Scientist: The target is a BppU N-terminal domain-containing protein from Bacillales: MTARNQNFVMYAGDTVEIEVPVANTDLTGVTIKWAMKRSVKGDNTLYRETPSGIEITDAAAGIFMIKLESIDTKDLIGSFYHEAELMDAIGNVSTIMTGTITIKPSGV

The starting nanobody is: QVQLVESGGGLVQAGGSLRLSCVVSGSDIDNKVVGWYRQAPGKQRELVAAIMQGDWKIYVDSVKGRFTISKDNAKKTVYLQMNSLKPEDTADYFCNLYLDENGDESVWGQGTQVTVSS

Predicted complex (target, then binder):
């Protein structure tokens, strides 16, 4: 099941950790991929996947973390589409969430 | 009219803890982005943590592992638990509620001062 409208706001250039709960899901043995794009059908502006840039911090609780460094977003402003995929241990792939990220200017 | 009221600030020694509260009136917070920001004297206001739709949480790197944001939708309250406080955490702390999903309109509280002594 896809969690839609997972929207959030961040400031350009902040080094941030985004903690994401996946309801009712054990993340043991899964692969997670995440992408941020200007539009649904566009090229990736940012991309992350386990274990590089995405850490499953509590598999039993369904929690993973996305790390964004300052360099990743410091020159970005505006609205972006984002989505995440889960591939389970036997190879089934599903989109687990979609939404909008708004990046606001930091003033520096 | 939407209003935000912060409380829980004060003077604390380094290594100590404080819990800030932000009570929202005039709106629910279920599907809203509520964030904690801070401003030290002579500096620009900066994000500390935010809790978002779907209970996503964002933290700036300097507070990750020390601060925890949470909310109680029934009480229309957002909390910031601050542990292992450092003198550089000294600032006025403000909560902010985004009124729209793109973050173009928001409401600020009046702030609560946190002072961490060495």
């Amino acid at each position: 099941m896809t969690a839609r409208n997972q929207n959030f706001v961040m400031y350009a250039g902040d080094t941030v950790e985004i903690e994401v709960p996946v309801a009712n899901t054990d993340l043991t043995g899964v692969t997670i991929k995440w992408a941020m794009k200007r539009s649904v059908k566009g090229d990736n502006t940012l991309y992350r996947e386990t274990p590089s840039g995405i850490e499953i911090t509590d598999a039993a609780a369904g929690i993973f973390m996305i790390k964004l460094e300052s360099i990743d977003t410091k020159d970005l402003i505006g609205s972006f589409y984002h989505e995440a995929e889960l591939m389970d241990a036997i190879g089934n792939v599903s989109t687990i969430m979609t939404g909008t990220i708004t990046i606001k200017p930091s003033g520096v | 009219q939407v209003q935000l009221v912060e409380s829980g600030g004060g003077l604390v020694q380094a290594g100590g803890s404080l819990r800030l509260s932000c009570v929202v009136s005039g709106s629910d917070i279920d599907n809203k982005v509520v964030g904690w920001y801070r401003q030290a004297p002579g500096k620009q206001r900066e994000l500390v943590a935010a809790i978002m739709q779907g209970d996503w949480k964002i933290y700036v790197d300097s507070v990750k592992g020390r601060f925890t944001i949470s909310k109680d939708n029934a009480k229309k309250t957002v909390y910031l638990q601050m542990n292992s406080l450092k003198p550089e955490d000294t600032a006025d702390y403000f909560c902010n509620l985004y009124l729209d999903e793109n973050g173009d309109e928001s409401v600020w509280g009046q702030g609560t001062q946190v002072t961490v002594s060495s």

Numbering each chain sequentially, where do they meet?

Colleague: Mostly on the target's strands. The binder's CDR2 and adjoining framework pair backbone to backbone with target T15, E17 and E19, while CDR3 lies by target V9 and K104. All structures and binding effects here are computed, and none has been tested experimentally.

Scientist: Binder G54, in CDR2, grazes target Q6 and P21. Could you tell me whether G54F makes a weaker binder?

Colleague: Not weaker, just equivalent in the predictions. The ring rests against target A3 and Q6 to no evident benefit, so the starting design remains the parent.

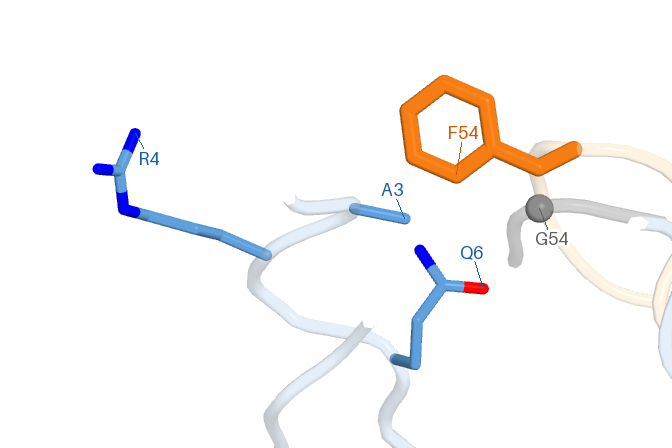
G54F near target A3, R4 and Q6, with the old side chain gray, the new one orange and target residues blue. Only one of the repeated predictions is pictured each time, with dashes for its possible hydrogen bonds; the text counts only contacts that most of the models share.

Scientist: In CDR3, binder N102 brushes target V9, S79 and T102. Would binding suffer with N102K?

Colleague: No, it is predicted to hold steady. Lysine only skims target S79 and T102, with no salt bridge for its charge.

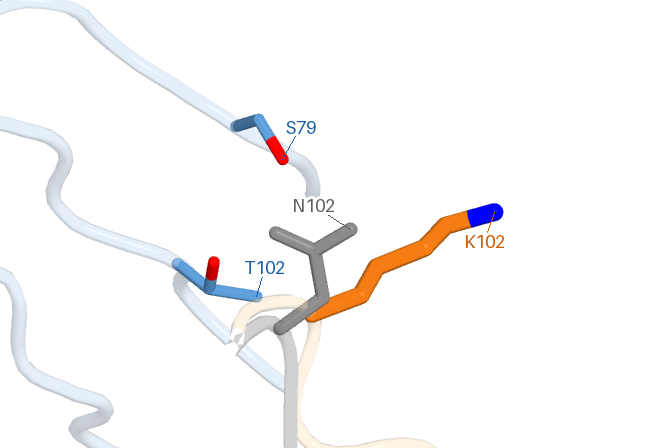
N102K beside target S79 and T102.

Scientist: Binder Y98, also in CDR3, rests on target V9. Does Y98W do anything to binding?

Colleague: Yes, it weakens predicted binding. Tryptophan still meets target V9, so the contacts don't explain the loss; perhaps the larger ring fits less easily.

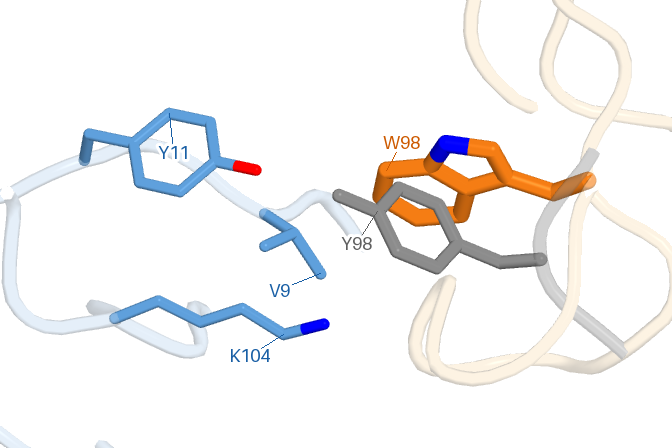
Y98W with target V9, Y11 and K104.

Scientist: Can I order Y98D, giving up that ring against target V9, without losing binding?

Colleague: Yes, binding is expected to hold. Aspartate hardly reaches target V9, suggesting that the tyrosine's packing contributes little.

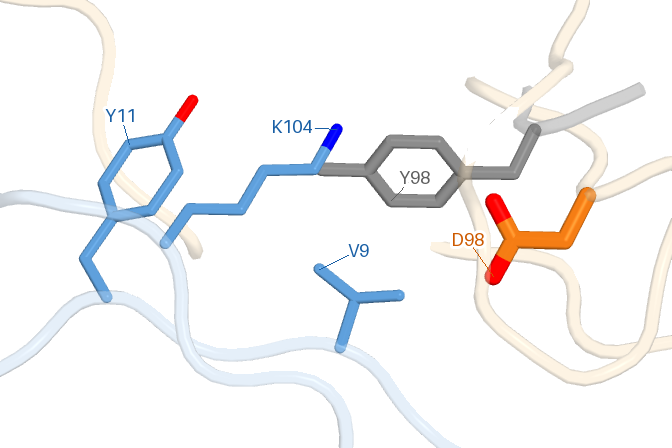
Y98D with target V9, Y11 and K104.

Scientist: Binder W56, in CDR2, hydrogen-bonds to target Q6 and contacts target F8, I18, V20, H82 and M97. Would W56K give me a better binder?

Colleague: No, a far worse one by prediction. No reliable bound arrangement emerges, so there are no new contacts to read. Burying a charge among largely nonpolar residues is probably costly.

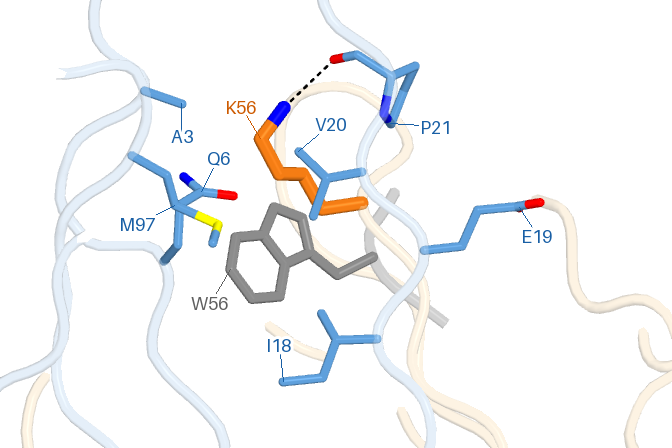
W56K among target Q6, I18, V20 and M97.

Scientist: I wonder whether W56V, shrinking the side chain in that same patch, makes a weaker binder.

Colleague: Not weaker; it is predicted to be stronger, in fact, and becomes the parent. Valine packs against just Q6 and V20 of the target. Being nonpolar and branched near the backbone, it may suit the strand pairing better than bulky tryptophan, despite touching less.

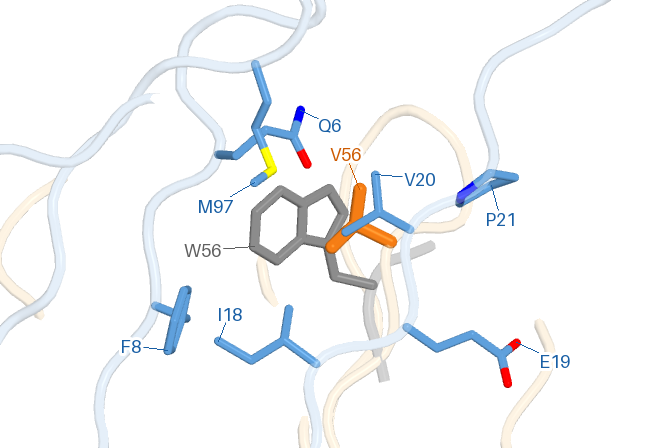
W56V among target Q6, F8, I18 and V20.

Scientist: Binder Q53, in CDR2, hydrogen-bonds through its backbone to target Q6. Would binding suffer with Q53S?

Colleague: No, modelled binding stays level. Serine keeps that bond and adds another to target Q6, which may merely replace a bond to water.

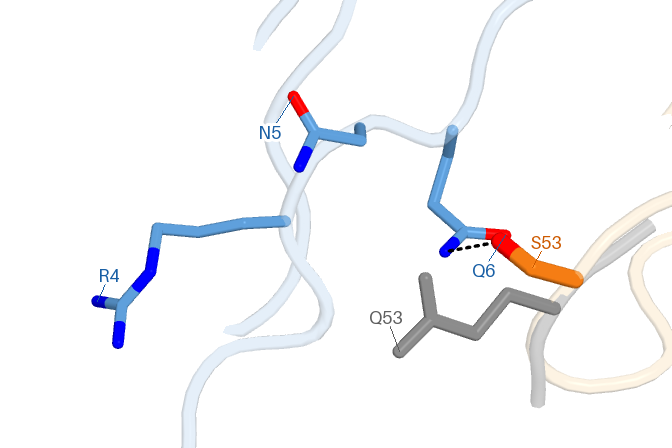
Q53S alongside target R4, N5 and Q6.

Scientist: Next door, binder M52 lies against target F8. Does M52K affect binding at all?

Colleague: Yes, it sharply weakens predicted binding. The mutant cannot be placed on the target with confidence. Lysine is similarly long and flexible, so the likely problem is its charge at a hydrophobic contact.

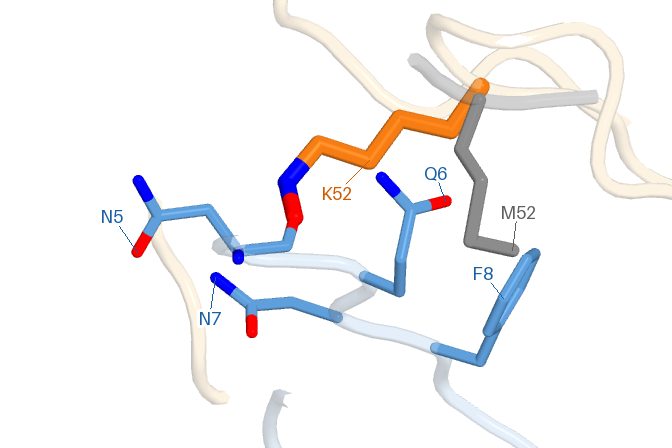
M52K near target N5, Q6, N7 and F8.

Scientist: Binder E101, in CDR3, lightly touches target N7 and T102. Can I order E101H without worrying about binding?

Colleague: Yes, it is predicted to stay about the same. Histidine gains a hydrogen bond to target N7, apparently worth little, and the parent keeps glutamate.

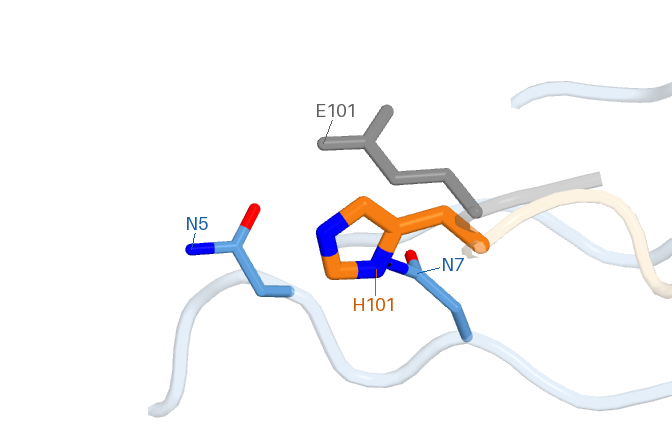
E101H with target N5 and N7.

Scientist: In this parent, binder N102 makes a backbone hydrogen bond to target T102. Would N102T give me a better binder?

Colleague: No, an equivalent one, as modelled. Threonine only brushes target V9, T102 and K104, so that bond seems dispensable.

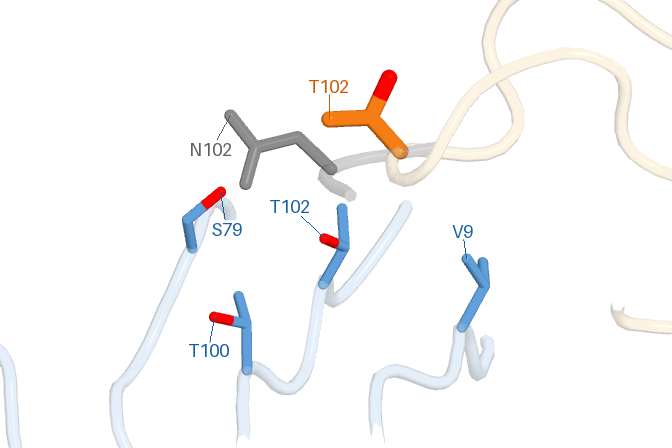
N102T near target V9, S79, T100 and T102.

Scientist: Could you tell me whether Y98H, replacing the tyrosine against target V9 with a smaller ring, weakens the binder?

Colleague: It is predicted to be equivalent. Histidine keeps that contact, while binder E101 gains a hydrogen bond to target N7 and binder D104 a salt bridge with target K104. Competition from water may offset those additions.

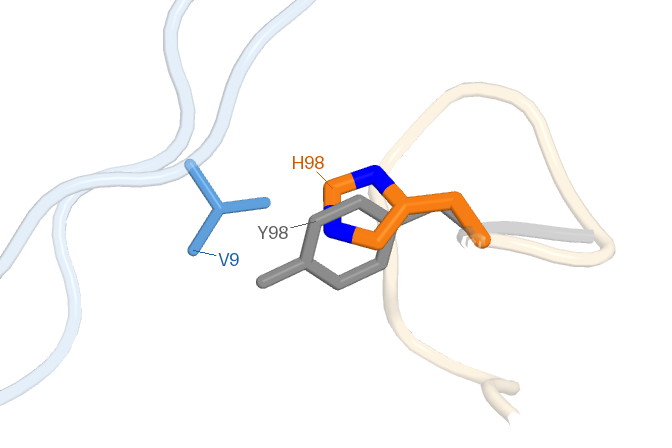
Y98H beside target V9.

Scientist: If E101D shortens the binder glutamate that skims target N7 and T102, does binding suffer?

Colleague: No, computed binding holds steady. Aspartate keeps the charge and the same faint contacts. Binder Q44 loses its packing against target G107, seemingly at little cost.

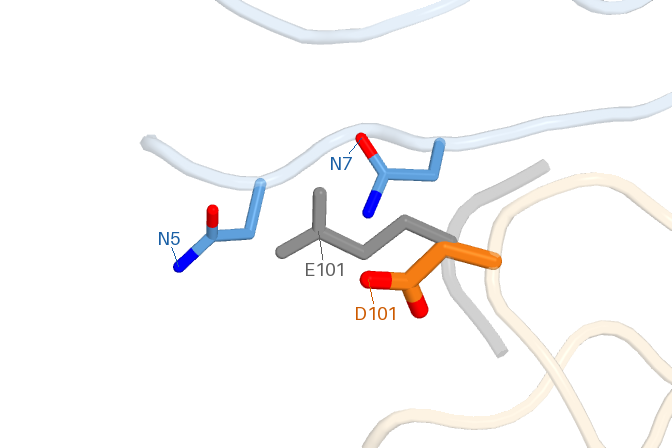
E101D with target N5 and N7.

Scientist: Binder I58, in CDR2, sits against target F8, V16 and I18. Does I58S do anything?

Colleague: Yes, it weakens binding in the predictions. Serine scarcely reaches target E17 and I18, and binder Q44 again loses target G107. A small polar residue probably leaves the hydrophobic patch poorly covered.

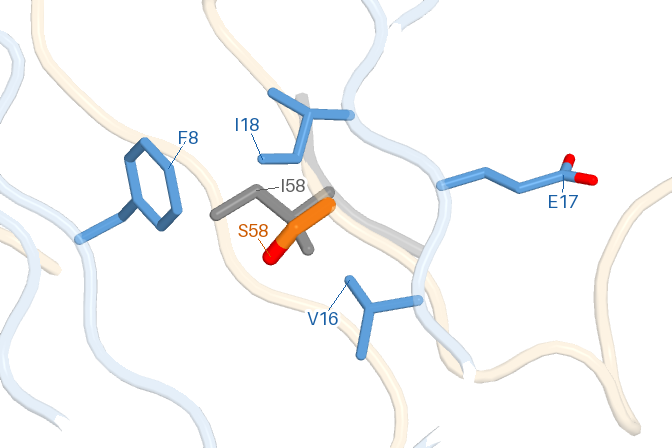
I58S facing target F8, V16, E17 and I18.

Scientist: Can I order I58L, reshaping the side chain on that patch, without losing binding?

Colleague: Yes, binding is expected to improve, and this substitution joins W56V in the parent. Leucine packs against target V16 and I18. Elsewhere, binder N102 gains a hydrogen bond to target T102, and binder D104 a salt bridge with target K104. The different branching may let the whole binder settle better.

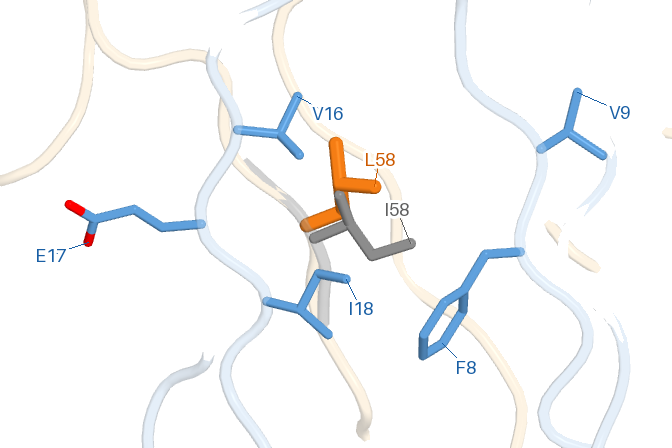
I58L facing target F8, V9, V16, E17 and I18.

Scientist: Binder V33, in CDR1, just grazes target N7. Would ordering V33L give me a better binder?

Colleague: Yes, a far better one by prediction, so it becomes the parent. Leucine reaches target F8 and V9, plausibly filling a gap that valine leaves. Binder L47 also gains packing against target Y11, as does binder M52 against target Q6, and binder Q53 hydrogen-bonds to the backbone of target R4.

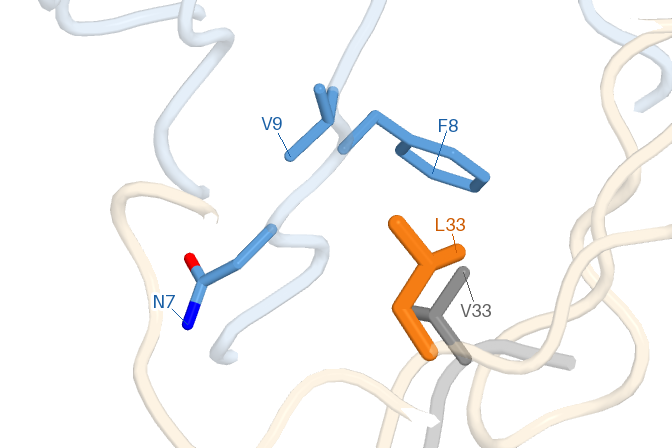
V33L next to target N7, F8 and V9.

Scientist: Binder N102 now hydrogen-bonds to target S79. I wonder whether N102Y makes a weaker binder.

Colleague: Not weaker, just comparable, as computed. Tyrosine leans on target S79 instead, apparently an even trade.

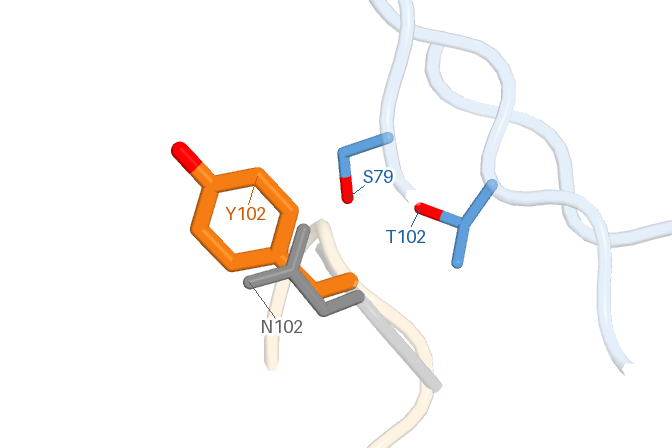
N102Y beside target S79 and T102.

Scientist: Binder E101 now packs against target N7. Would binding suffer with E101P?

Colleague: No, it is predicted to hold. Proline keeps that contact, suggesting that the loop needs neither charge nor much flexibility here.

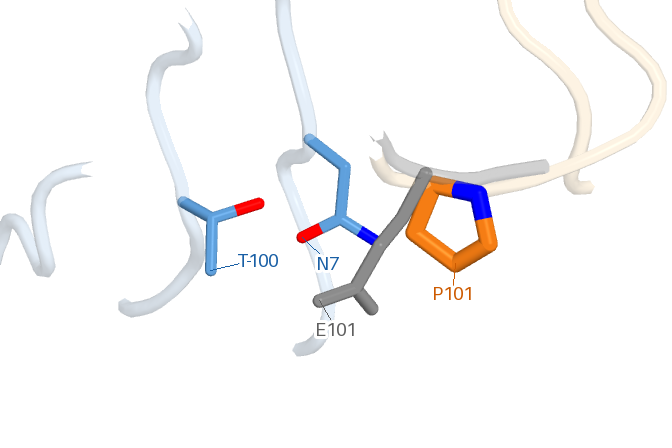
E101P with target N7 and T100.

Scientist: Binder Q53 now hydrogen-bonds to the backbone of target R4 and N5, besides its own backbone bond to target Q6. Does Q53S do anything in this parent?

Colleague: Not really, it's predicted to be neutral. Serine keeps the backbone bond to target Q6 and exchanges the others for a side-chain bond to that residue, which may compensate.

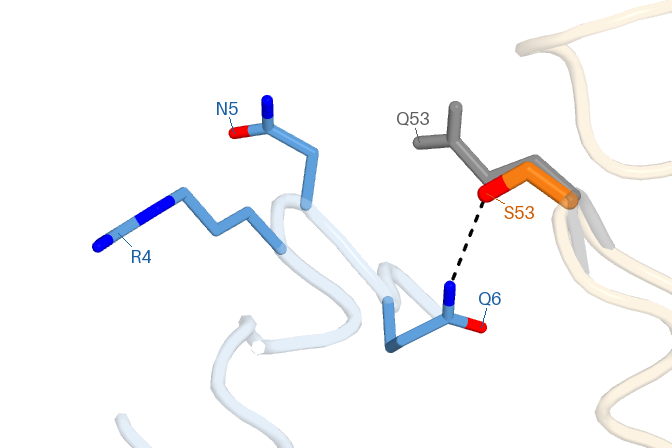
Q53S alongside target R4, N5 and Q6.

Scientist: Which design comes out best overall?

Colleague: V33L+W56V+I58L, which has a confidently modelled interface and is predicted to bind far better than the start: QVQLVESGGGLVQAGGSLRLSCVVSGSDIDNKLVGWYRQAPGKQRELVAAIMQGDVKLYVDSVKGRFTISKDNAKKTVYLQMNSLKPEDTADYFCNLYLDENGDESVWGQGTQVTVSS

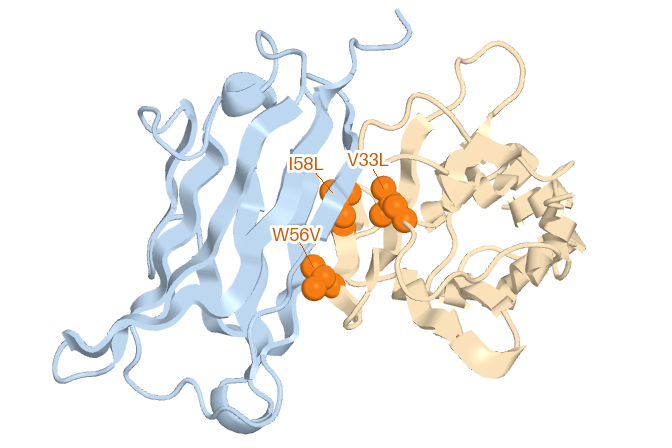
The whole final complex, target pale blue and binder pale orange, with the side chains of V33L+W56V+I58L as orange spheres.

Scientist: So what does this target want from a binder?

Colleague: The predictions favor backbone pairing with target T15, E17 and E19, beside medium-sized nonpolar side chains covering target F8, V9, V16, I18 and V20. On the binder, that means leucine at 33 for reach, methionine at 52 against target F8, compact valine at 56 and leucine at 58. Fit appears to matter more than bulk.

They disfavor lysine at binder 52 or 56, serine at 58 and tryptophan at 98. Binder positions 53, 54, 101 and 102 tolerate the substitutions tried without improving, even where a hydrogen bond is added. The predicted gains come from adjusting the shape of the hydrophobic side chains around target F8.